Antibody Fv mutations against a bacterial PqqD family protein

The target was a bacterial PqqD family protein: MVGLIKKEFERRKGLSPDILRRARPVRNPVVESEAIENGVVLRAPLDSQPRPWLAKLARKMKLPETRTFELEAVGATVWELCDGKRTFGGIADELRKRYKMNRLEAEASLTAFLQTLTQRRLITMLLPKEEKKR

The starting Fv, numbered sequentially along each chain: VH: EVKLEESGGGLVQPGGSMKLSCAASGFSSIDITMDWVRQSPEKGLEWVAEIVIYWDFTATNYAESVKGRFTISRDDSRSVVYLQMNNLKPEDTGIYYCTGRNFVYWGQGTTLTVSS VL: DIVLTQSPASLAVSLGQRATISCRASESLLFDGRNFLNWFQQKAGQPPKFLIYAASKLHSGVPARFSGSGSGTDFSLIIHPVEEDDTAVYFCQQTYSNPITFGGGTKLEIK

In silico complex, binder last:
């Protein structure tokens, strides 16, 4: 029992479910987006702080300095809702309304998707403000 | 979120060889460049090597003191960076750190001692 | 090779006061409008901890009492107000050109 509970917690990357639900995802401002027919294309820098020799070489060789991500319609909706004002819970509720998803389905899919966006530095998760005690 | 863990350090005689490993977790896109940095009381923090993979372009660069003796490599499918060290000298003694995301993330280090 | 010279070598500061640590580079670290100068904190038995990049930009999760300034060849790390937890050695680092180099360190003690 204890080992199983610990593994589930580690799979969720150390955030409690309550903290995660109140977190507010926000699009990173360096990411450019372009709407397409059934989704959105995102362009993000490969390296926000490239060393000068590498930056010079990449430009001279005309290597891409950005990586492109394409999100389908549901992903584009989530991207739009990552405004830094809506909580995870609020975004999940919008998905349930727009796509007729149940709560478990919406929250599980949203968790996995936001983890992917965070890992690729497309969004930042703004954690809820807490009173800190010493 | 990114965790780096070095291993492979220990005691070795001058002229010997050692291979360090750095296992990375929680990422795939943050480590265009990976570095090894070592630290000793005598020399402080000393950059050792970098390895770059930028699209199909690959490059390695070394500190002059280790050039020709050390080889940095990486296996992105396993999320591991290596440092092969040959013809070791007493001055190579120190704590070896693996670092990523332009020195934002550091492992805890692995100690190499080169002594008779 | 770019030499980074830190001063002072050690510094004792009263709790709540201001600590200023200097780093001077032998060449300009400015490229494409950015200074390639980082600051690190290292406590005994630990790896270096990333504090400041691009001379003045604070890394996420680092307390706002840390700040950096300077451009080109002259840089400063400022800690204000100093707290007991700030006892450590502080290093500057340049990533402008290979070989990557570090300053010799500045030991900060809280009186």
């Amino acid at each position: 029992m204890v080992g199983l509970i610990k593994k589930e917690f580690e799979r969720r990357k150390g955030l409690s479910p309550d903290i995660l639900r109140r977190a507010r995802p926000v699009r990173n401002p360096v990411v450019e987006s372009e709407a397409i027919e059934n989704g959105v294309v995102l362009r993000a820098p490969l390296d926000s702080q490239p060393r000068p020799w590498l930056a010079k070489l990449a430009r001279k060789m005309k290597l891409p300095e950005t990586r492109t991500f394409e999100l389908e319609a549901v992903g584009a909706t989530v991207w739009e809702l990552c405004d830094g004002k809506r909580t995870f819970g609020g975004i999940a509720d919008e998905l349930r309304k727009r796509y007729k998803m149940n709560r478990l389905e919406a929250e599980a899919s949203l968790t996995a998707f936001l983890q992917t966006l965070t890992q690729r530095r497309l969004i930042t998760m703004l954690l809820p403000k807490e009173e800190k005690k010493r | 979120e990114v965790k780096l863990e070095e291993s492979g350090g220990g005691l070795v005689q001058p002229g010997g060889s050692m291979k360090l490993s750095c296992a990375a977790s929680g990422f795939s896109s943050i480590d265009i460049t990976m570095d090894w940095v070592r630290q000793s009381p005598e020399k402080g923090l000393e950059w050792v090597a970098e390895i770059v993979i930028y699209w199909d372009f690959t490059a390695t660069n070394y500190a002059e003191s280790v050039k020709g003796r050390f080889t940095i490599s990486r296996d992105d499918s396993r999320s591991v960076v290596y440092l092969q060290m040959n013809n070791l000298k007493p001055e190579d003694t120190g704590i070896y750190y693996c670092t990523g995301r332009n020195f934002v993330y550091w492992g805890q280090g692995t100690t190499l001692t080169v002594s008779s | 090779d770019i030499v980074l010279t830190q001063s002072p070598a050690s510094l004792a500061v009263s709790l709540g006061q201001r600590a200023t640590i200097s780093c001077r580079a032998s060449e300009s670290l400015l490229f494409d409008g950015r200074n390639f100068l980082n600051w690190f904190q290292q406590k005994a038995g630990q790896p270096p901890k990333f504090l400041i990049y691009a001379a003045s930009k604070l890394h996420s999760g680092v307390p706002a009492r840390f700040s950096g300034s300077g451009s080109g060849t002259d840089f400063s790390l400022i800690i204000h107000p100093v707290e007991e937890d700030d006892t450590a050695v502080y290093f500057c680092q340049q990533t402008y050109s290979n070989p990557i180099t570090f300053g010799g360190g500045t030991k900060l003690e809280i009186k």

All structures here were modeled, so read every binding effect as a prediction, not a measurement.

The first mutant combined heavy-chain Arg101 to Asp and Asn102 to Gly, in CDR-H3, with light-chain Asp32 to Glu, in CDR-L1. It was predicted to bind better than the starting design and became the parent sequence. Arg101 had crowded the target's Arg121, a like charge. Asp formed a salt bridge there and hydrogen-bonded to target Ser48, probably outweighing its closeness to target Asp47. Gly102 gave up hydrogen bonds to target Asp47, Gln49 and Arg51, while Glu32 kept the salt bridge to target Arg59.

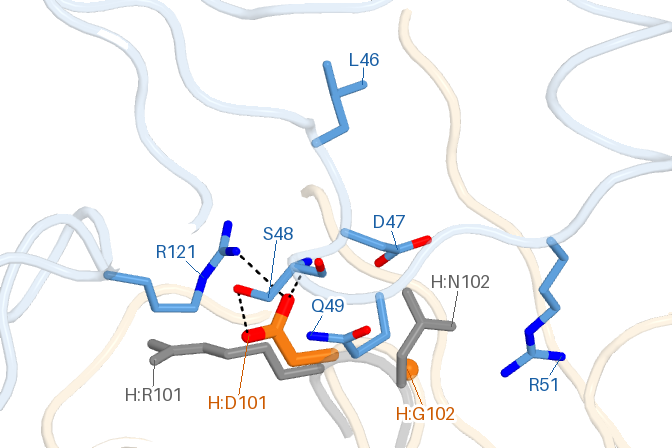
Heavy-chain Arg101 to Asp and Asn102 to Gly near target Asp47, Ser48 and Arg121, with old side chains gray, new ones orange and target residues blue. Dashes in these pictures mark polar contacts in a single prediction; the text follows the consensus of the predictions, so the two can differ.

For heavy-chain Ile32 to Val and Tyr105 to Arg with light-chain Phe36 to Ser, computed binding was weaker than the parent's. Val32, in CDR-H1, moved from target Arg121 to Leu46 and Asp47. Arg105 replaced ring packing on target Arg121 with a like charge, and Ser36 lost most of the packing on target Pro50 and Pro52. Either change could have hurt.

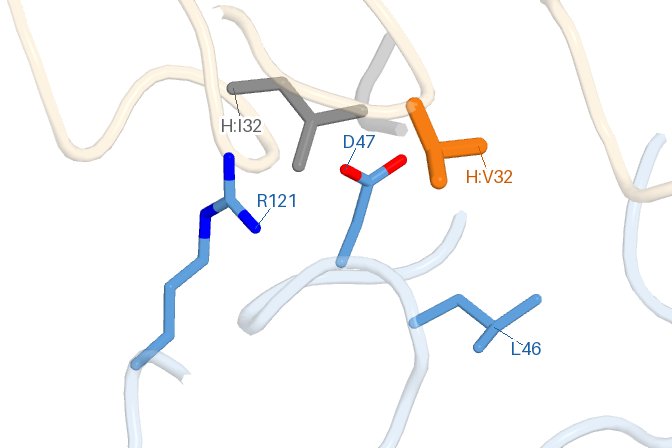
Heavy-chain Ile32 to Val with target Leu46, Asp47 and Arg121.

Heavy-chain Ser28 to Thr with light-chain Phe36 to Trp and Ser60 to Asn had a beneficial predicted effect, and this mutant became the parent sequence. Thr28 kept its backbone bond to target Gln119 and added hydrogen bonds there and to Arg121. Trp36 still covered the target's prolines. In CDR-L2, where Ser60 had only grazed the target, the longer Asn packed against Val26 and hydrogen-bonded to Asn28 and the Arg27 backbone. The new polar contacts plausibly helped.

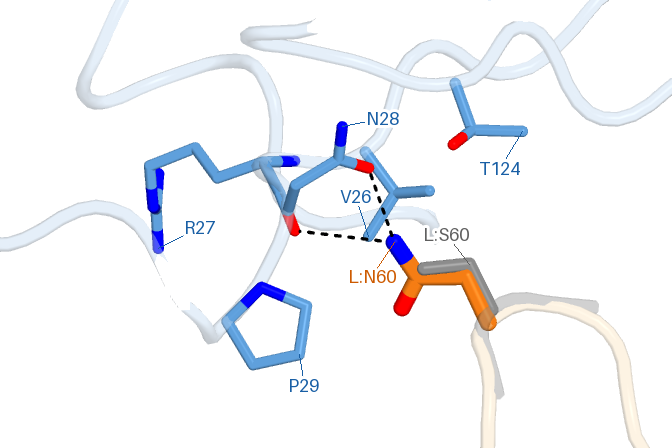
Light-chain Ser60 to Asn with target Val26, Arg27 and Asn28.

With heavy-chain Tyr54 to Gln and Asp101 to His plus light-chain Tyr96 to Val, predicted affinity was severely compromised. No reliable pose emerged, so only the old contacts offer clues. Tyr54, in CDR-H2, had lain against the target's nonpolar Leu46, Leu54, Ala58 and Leu63, and Asp101 had paired with target Arg121. Tyr96, in CDR-L3, had only brushed target Pro52.

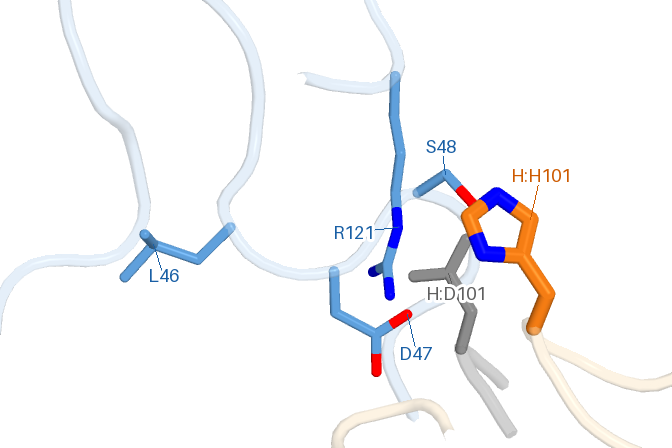
Heavy-chain Asp101 to His with target Asp47, Ser48 and Arg121.

With heavy-chain Ile32 to Val, Thr33 to His and Phe103 to Asp, the modeled hold loosened greatly. Val32 made little contact. His33 reached target Arg51 and Trp53 but lost threonine's side-chain bond to Asp47, and Asp103 swapped packing on target Arg51 for a salt bridge. The binder shifted, losing backbone bonds to target Gln119 and Gln49, which the new charge pair apparently could not offset.

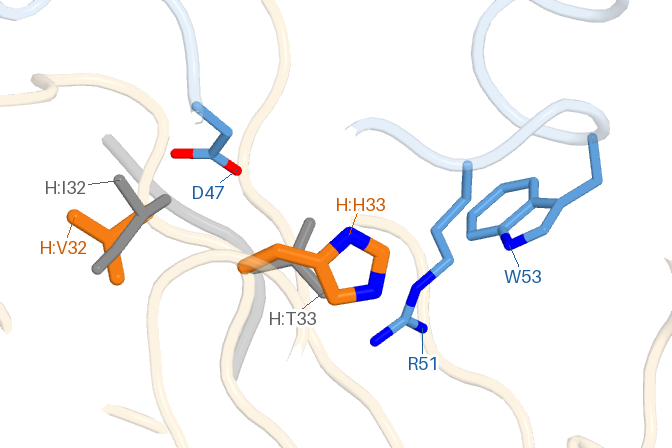
Heavy-chain Thr33 to His and Ile32 to Val with target Asp47, Arg51 and Trp53.

Heavy-chain Glu50 to Arg with light-chain Tyr53 to Arg and Tyr96 to Val was predicted to fall far below the parent sequence. Glu50 had formed a salt bridge with target Arg51, so arginine would likely be repelled, and framework Tyr53 had rested on target Gln49. Without a dependable pose, the cause remained uncertain.

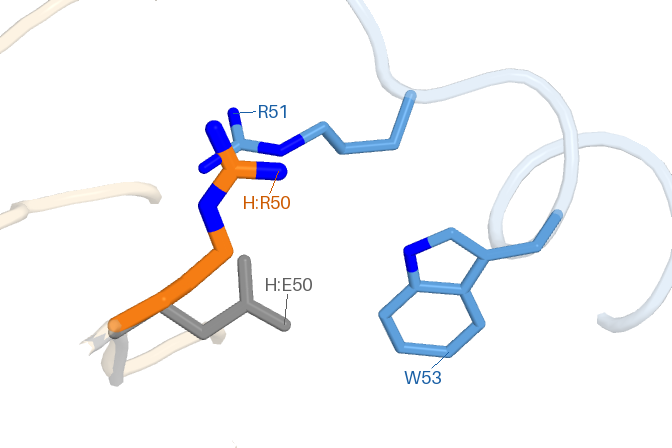
Heavy-chain Glu50 to Arg, laid onto the parent's pose, with target Arg51 and Trp53.

The mutant carrying heavy-chain Val104 to Leu and Tyr105 to Glu with light-chain Arg34 to Ser was a much worse predicted binder. Ser34 still hydrogen-bonded to target Gln49, but the pose moved, and the CDR-H3 residues lost their packing on target Gln49 and Arg121. Glu105 found no salt bridge, suggesting that an acid near arginine also needs suitable geometry.

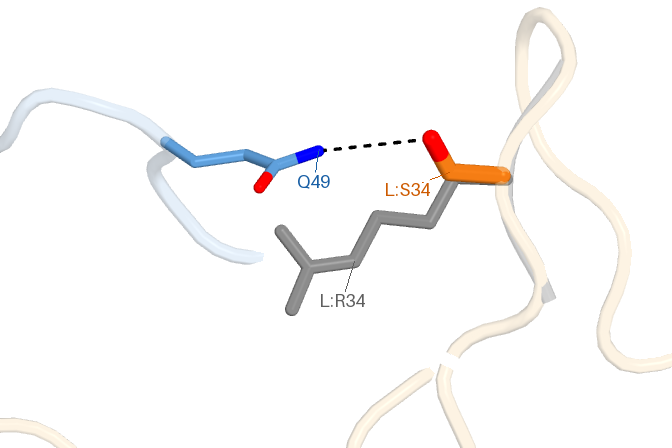
Light-chain Arg34 to Ser with target Gln49.

For heavy-chain Gly26 to Leu, Phe27 to Trp and Tyr54 to Glu, computed binding was far weaker, with no trustworthy pose. The first two added bulk where CDR-H1 had met target Gln119 and Arg121. Glu54 put a charge where tyrosine had covered the target's leucines, probably a costly exchange.

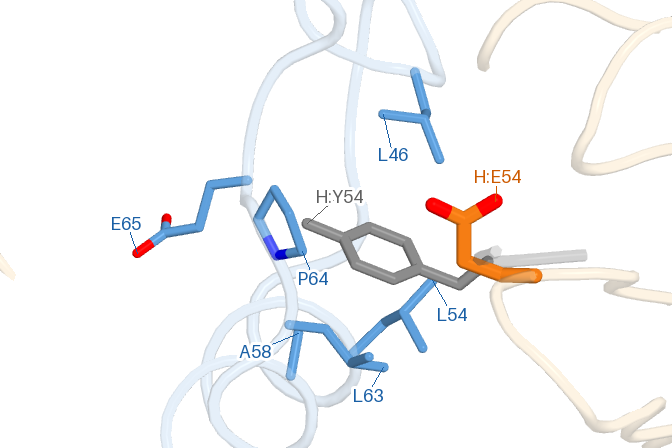
Heavy-chain Tyr54 to Glu, laid onto the parent's pose, with target Leu46, Leu54, Ala58 and Leu63.

The expected effect of heavy-chain Ile32 to Gly, Asp101 to Gly and Tyr105 to His was strongly detrimental. All three old residues had touched target Arg121, and no replacement held a stable contact in the shifted pose. Losing Asp101's salt bridge and hydrogen bonds was a likely cause, and the glycines may also have loosened the loops.

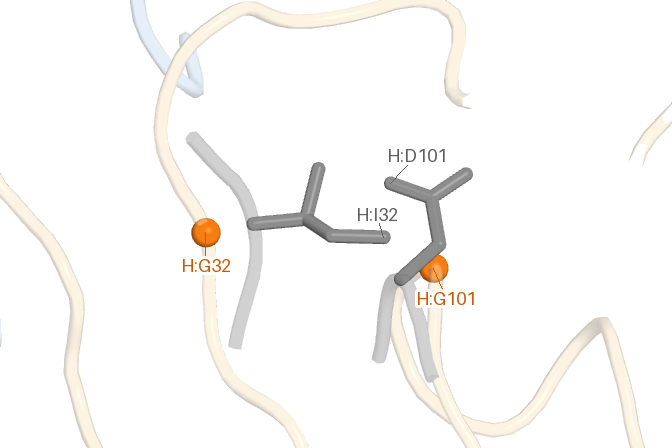
Heavy-chain Asp101 to Gly and Ile32 to Gly, with no target residue close enough to draw.

For heavy-chain Val52 to Glu and Tyr54 to Met with light-chain Asn60 to Trp, predicted affinity was badly compromised. Glu52 gained a salt bridge to target Arg51 but left Leu54. Met54, though nonpolar, lost target Leu46, Leu63 and the hydrogen bond to the Pro64 backbone. Trp60 packed broadly around target Pro29 without asparagine's hydrogen bonds. The lost contacts seem to have mattered more than the new ones.

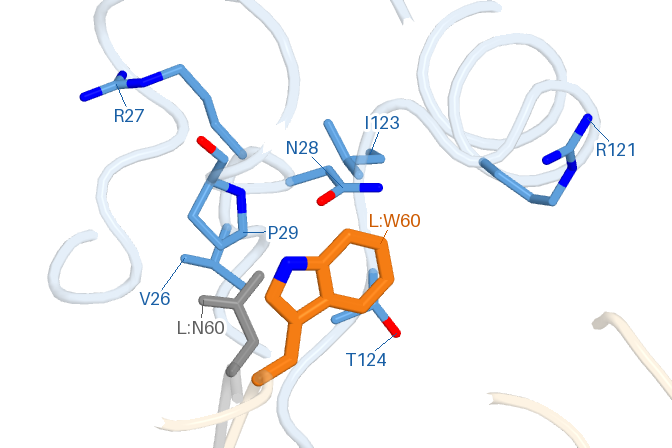
Light-chain Asn60 to Trp with target Arg27, Asn28, Pro29 and Thr124.

With heavy-chain Gly26 to Asp, Phe27 to Lys and Thr28 to Val, the predicted hold loosened. Asp26 only skimmed target Gln119, and Lys27 lost the ring's packing on target Gln119 and Arg121. Valine resembles threonine in shape but lacks its hydroxyl, and the hydrogen bonds at position 28 disappeared. CDR-H1 had apparently come unseated.

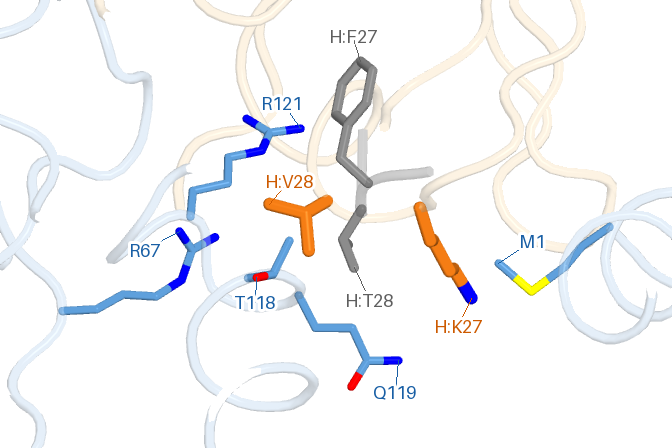
Heavy-chain Thr28 to Val and Phe27 to Lys with target Arg67, Gln119 and Arg121.

Reverting heavy-chain Asp101 to Arg and light-chain Trp36 to Phe and Asn60 to Ser put predicted binding far below the parent's. In a shifted pose, Arg101 hardly met target Arg121, Phe36 kept target Pro52 but not Pro50, and Ser60 lost contact. This supported the three earlier mutations as a group.

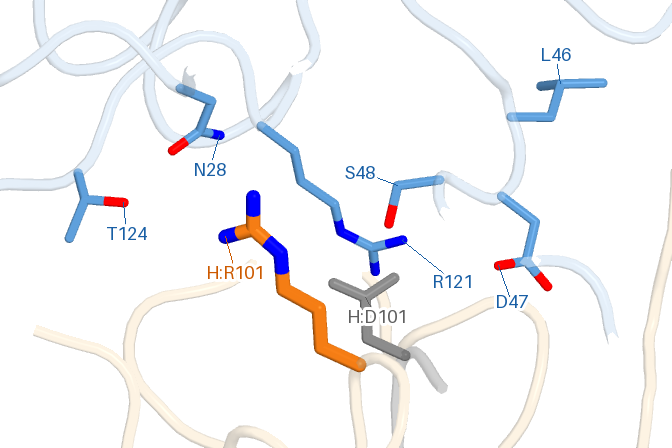
Heavy-chain Asp101 to Arg with target Asp47, Ser48 and Arg121.

Heavy-chain Gly26 to Ala and Phe27 to Leu with light-chain Asn60 to Leu gave a worse predicted binder. Neither heavy-chain replacement stayed on the target, and neighboring Thr28 lost its backbone bond to target Gln119. Leu60 packed on target Val26 and Pro29, but its side chain could not hydrogen-bond, hinting that size alone was insufficient there.

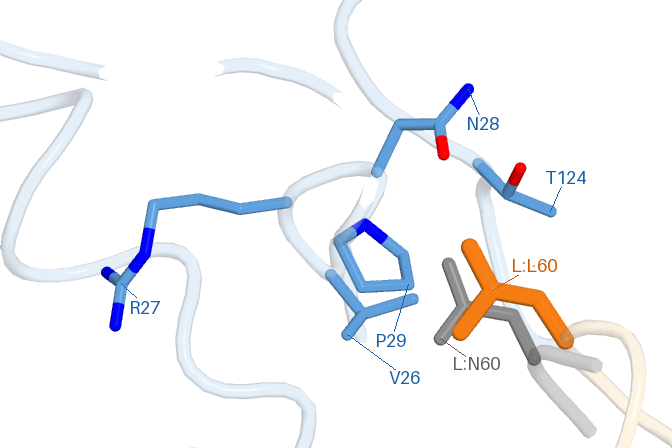
Light-chain Asn60 to Leu with target Val26, Asn28 and Pro29.

For heavy-chain Phe103 to Gly with light-chain Tyr53 to Phe and Tyr96 to Gly, computed binding was much weaker. Phe53 still lay against target Gln49, and position 96 remained marginal. Gly103 lost the packing on target Arg51, and heavy-chain Asp35's salt bridge to it vanished too, so the ring may have helped position that arginine.

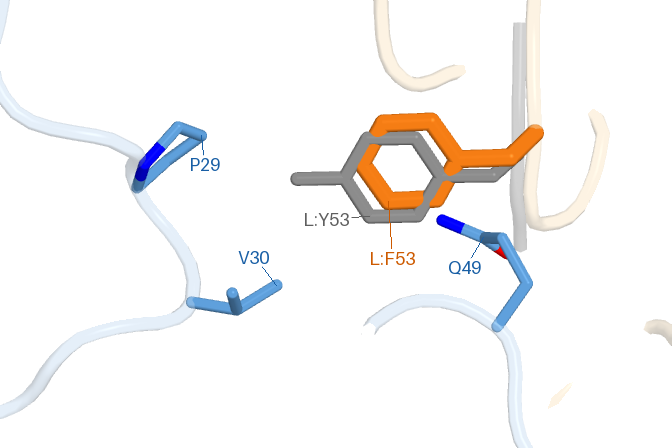
Light-chain Tyr53 to Phe with target Pro29, Val30 and Gln49.

The predicted effect of heavy-chain Phe27 to Trp and Asp31 to Trp with light-chain Trp36 to Phe was very detrimental. Phe36 retained both target prolines, but Trp31 forfeited salt bridges to target Arg67 and Arg121. The binder shifted, with Trp27 landing on target Asn28, Pro29 and Val30. Added bulk and lost charge in CDR-H1 were the likely problem.

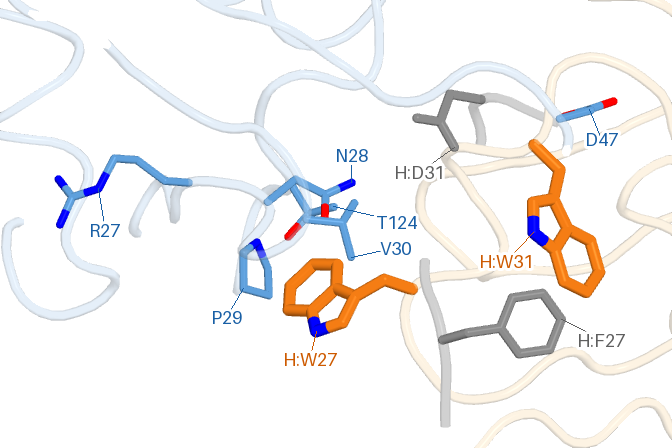
Heavy-chain Phe27 to Trp and Asp31 to Trp with target Asn28, Pro29, Val30 and Asp47.

After heavy-chain Asp101 to Arg and Gly102 to Asn with light-chain Asn60 to Ser, modeled affinity was heavily compromised. Asn102 regained hydrogen bonds to target Gln49 and Arg51, but Arg101 again faced the like charge of target Arg121, Ser60 lost contact and the pose moved. Those regained bonds apparently could not compensate.

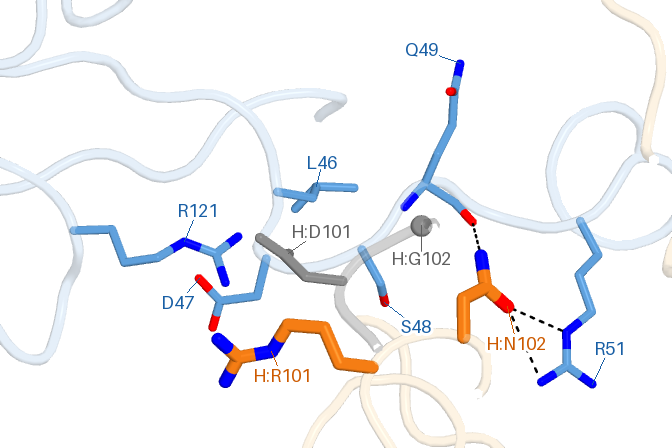
Heavy-chain Asp101 to Arg and Gly102 to Asn with target Gln49, Arg51 and Arg121.

With heavy-chain Tyr54 to Ala and Tyr105 to Phe plus light-chain Tyr53 to Arg, the predicted hold loosened sharply. Phe105 kept packing on target Arg121, and Arg53 kept target Gln49 while adding Val30. Ala54 lost the target's leucine patch, which heavy-chain Trp55 only partly took over, making it the likeliest cause.

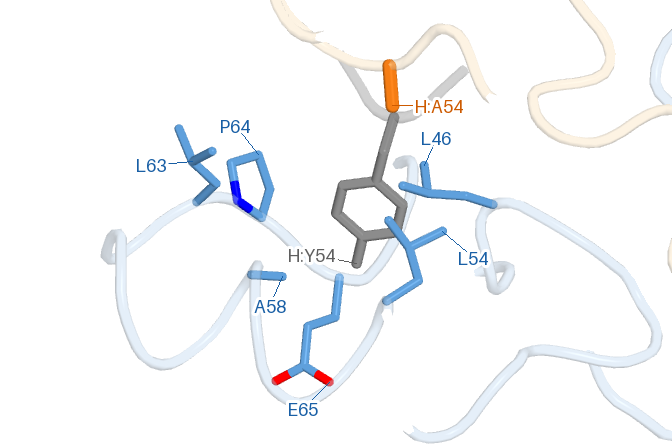
Heavy-chain Tyr54 to Ala with target Leu46, Leu54, Ala58 and Leu63.

The best design was the third mutant, predicted with a confident interface to bind far better than the start. It carried heavy-chain Ser28 to Thr, Arg101 to Asp and Asn102 to Gly, and light-chain Asp32 to Glu, Phe36 to Trp and Ser60 to Asn.

Its sequence: VH: EVKLEESGGGLVQPGGSMKLSCAASGFTSIDITMDWVRQSPEKGLEWVAEIVIYWDFTATNYAESVKGRFTISRDDSRSVVYLQMNNLKPEDTGIYYCTGDGFVYWGQGTTLTVSS VL: DIVLTQSPASLAVSLGQRATISCRASESLLFEGRNWLNWFQQKAGQPPKFLIYAASKLHNGVPARFSGSGSGTDFSLIIHPVEEDDTAVYFCQQTYSNPITFGGGTKLEIK

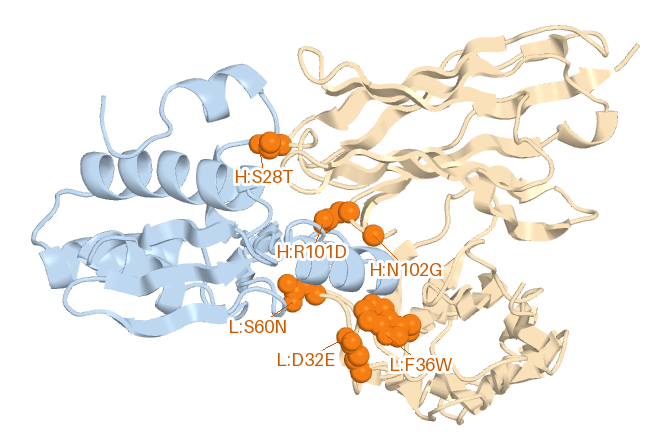
The final complex, with the target pale blue, the binder pale orange and side chains differing from the start as orange spheres.

No mutation was tested alone, so individual roles are inferred. The predictions favor well-placed acids facing the target's arginines: heavy-chain Asp101 at Arg121, Asp31 at Arg67 and Arg121, Asp35 and Glu50 at Arg51, and light-chain Glu32 at Arg59. They also favor rings against those arginines, with heavy-chain Phe27 and Tyr105 on Arg121 and Phe103 on Arg51.

The target's nonpolar patch around Leu54 and Leu63 suited heavy-chain Val52, Tyr54, Trp55 and Phe57, while its Pro50 and Pro52 suited an aromatic at light-chain 36. Compact hydrogen-bonding residues were favored at heavy-chain Thr28 and Thr33 and light-chain Asn60, facing target Gln119, Asp47 and Asn28 respectively.

The predictions argue against positive charge beside target Arg121 or Arg51, replacing heavy-chain Tyr54 with anything smaller or charged, adding bulk to CDR-H1, and trading established packing or hydrogen bonds for a new salt bridge or a bigger side chain.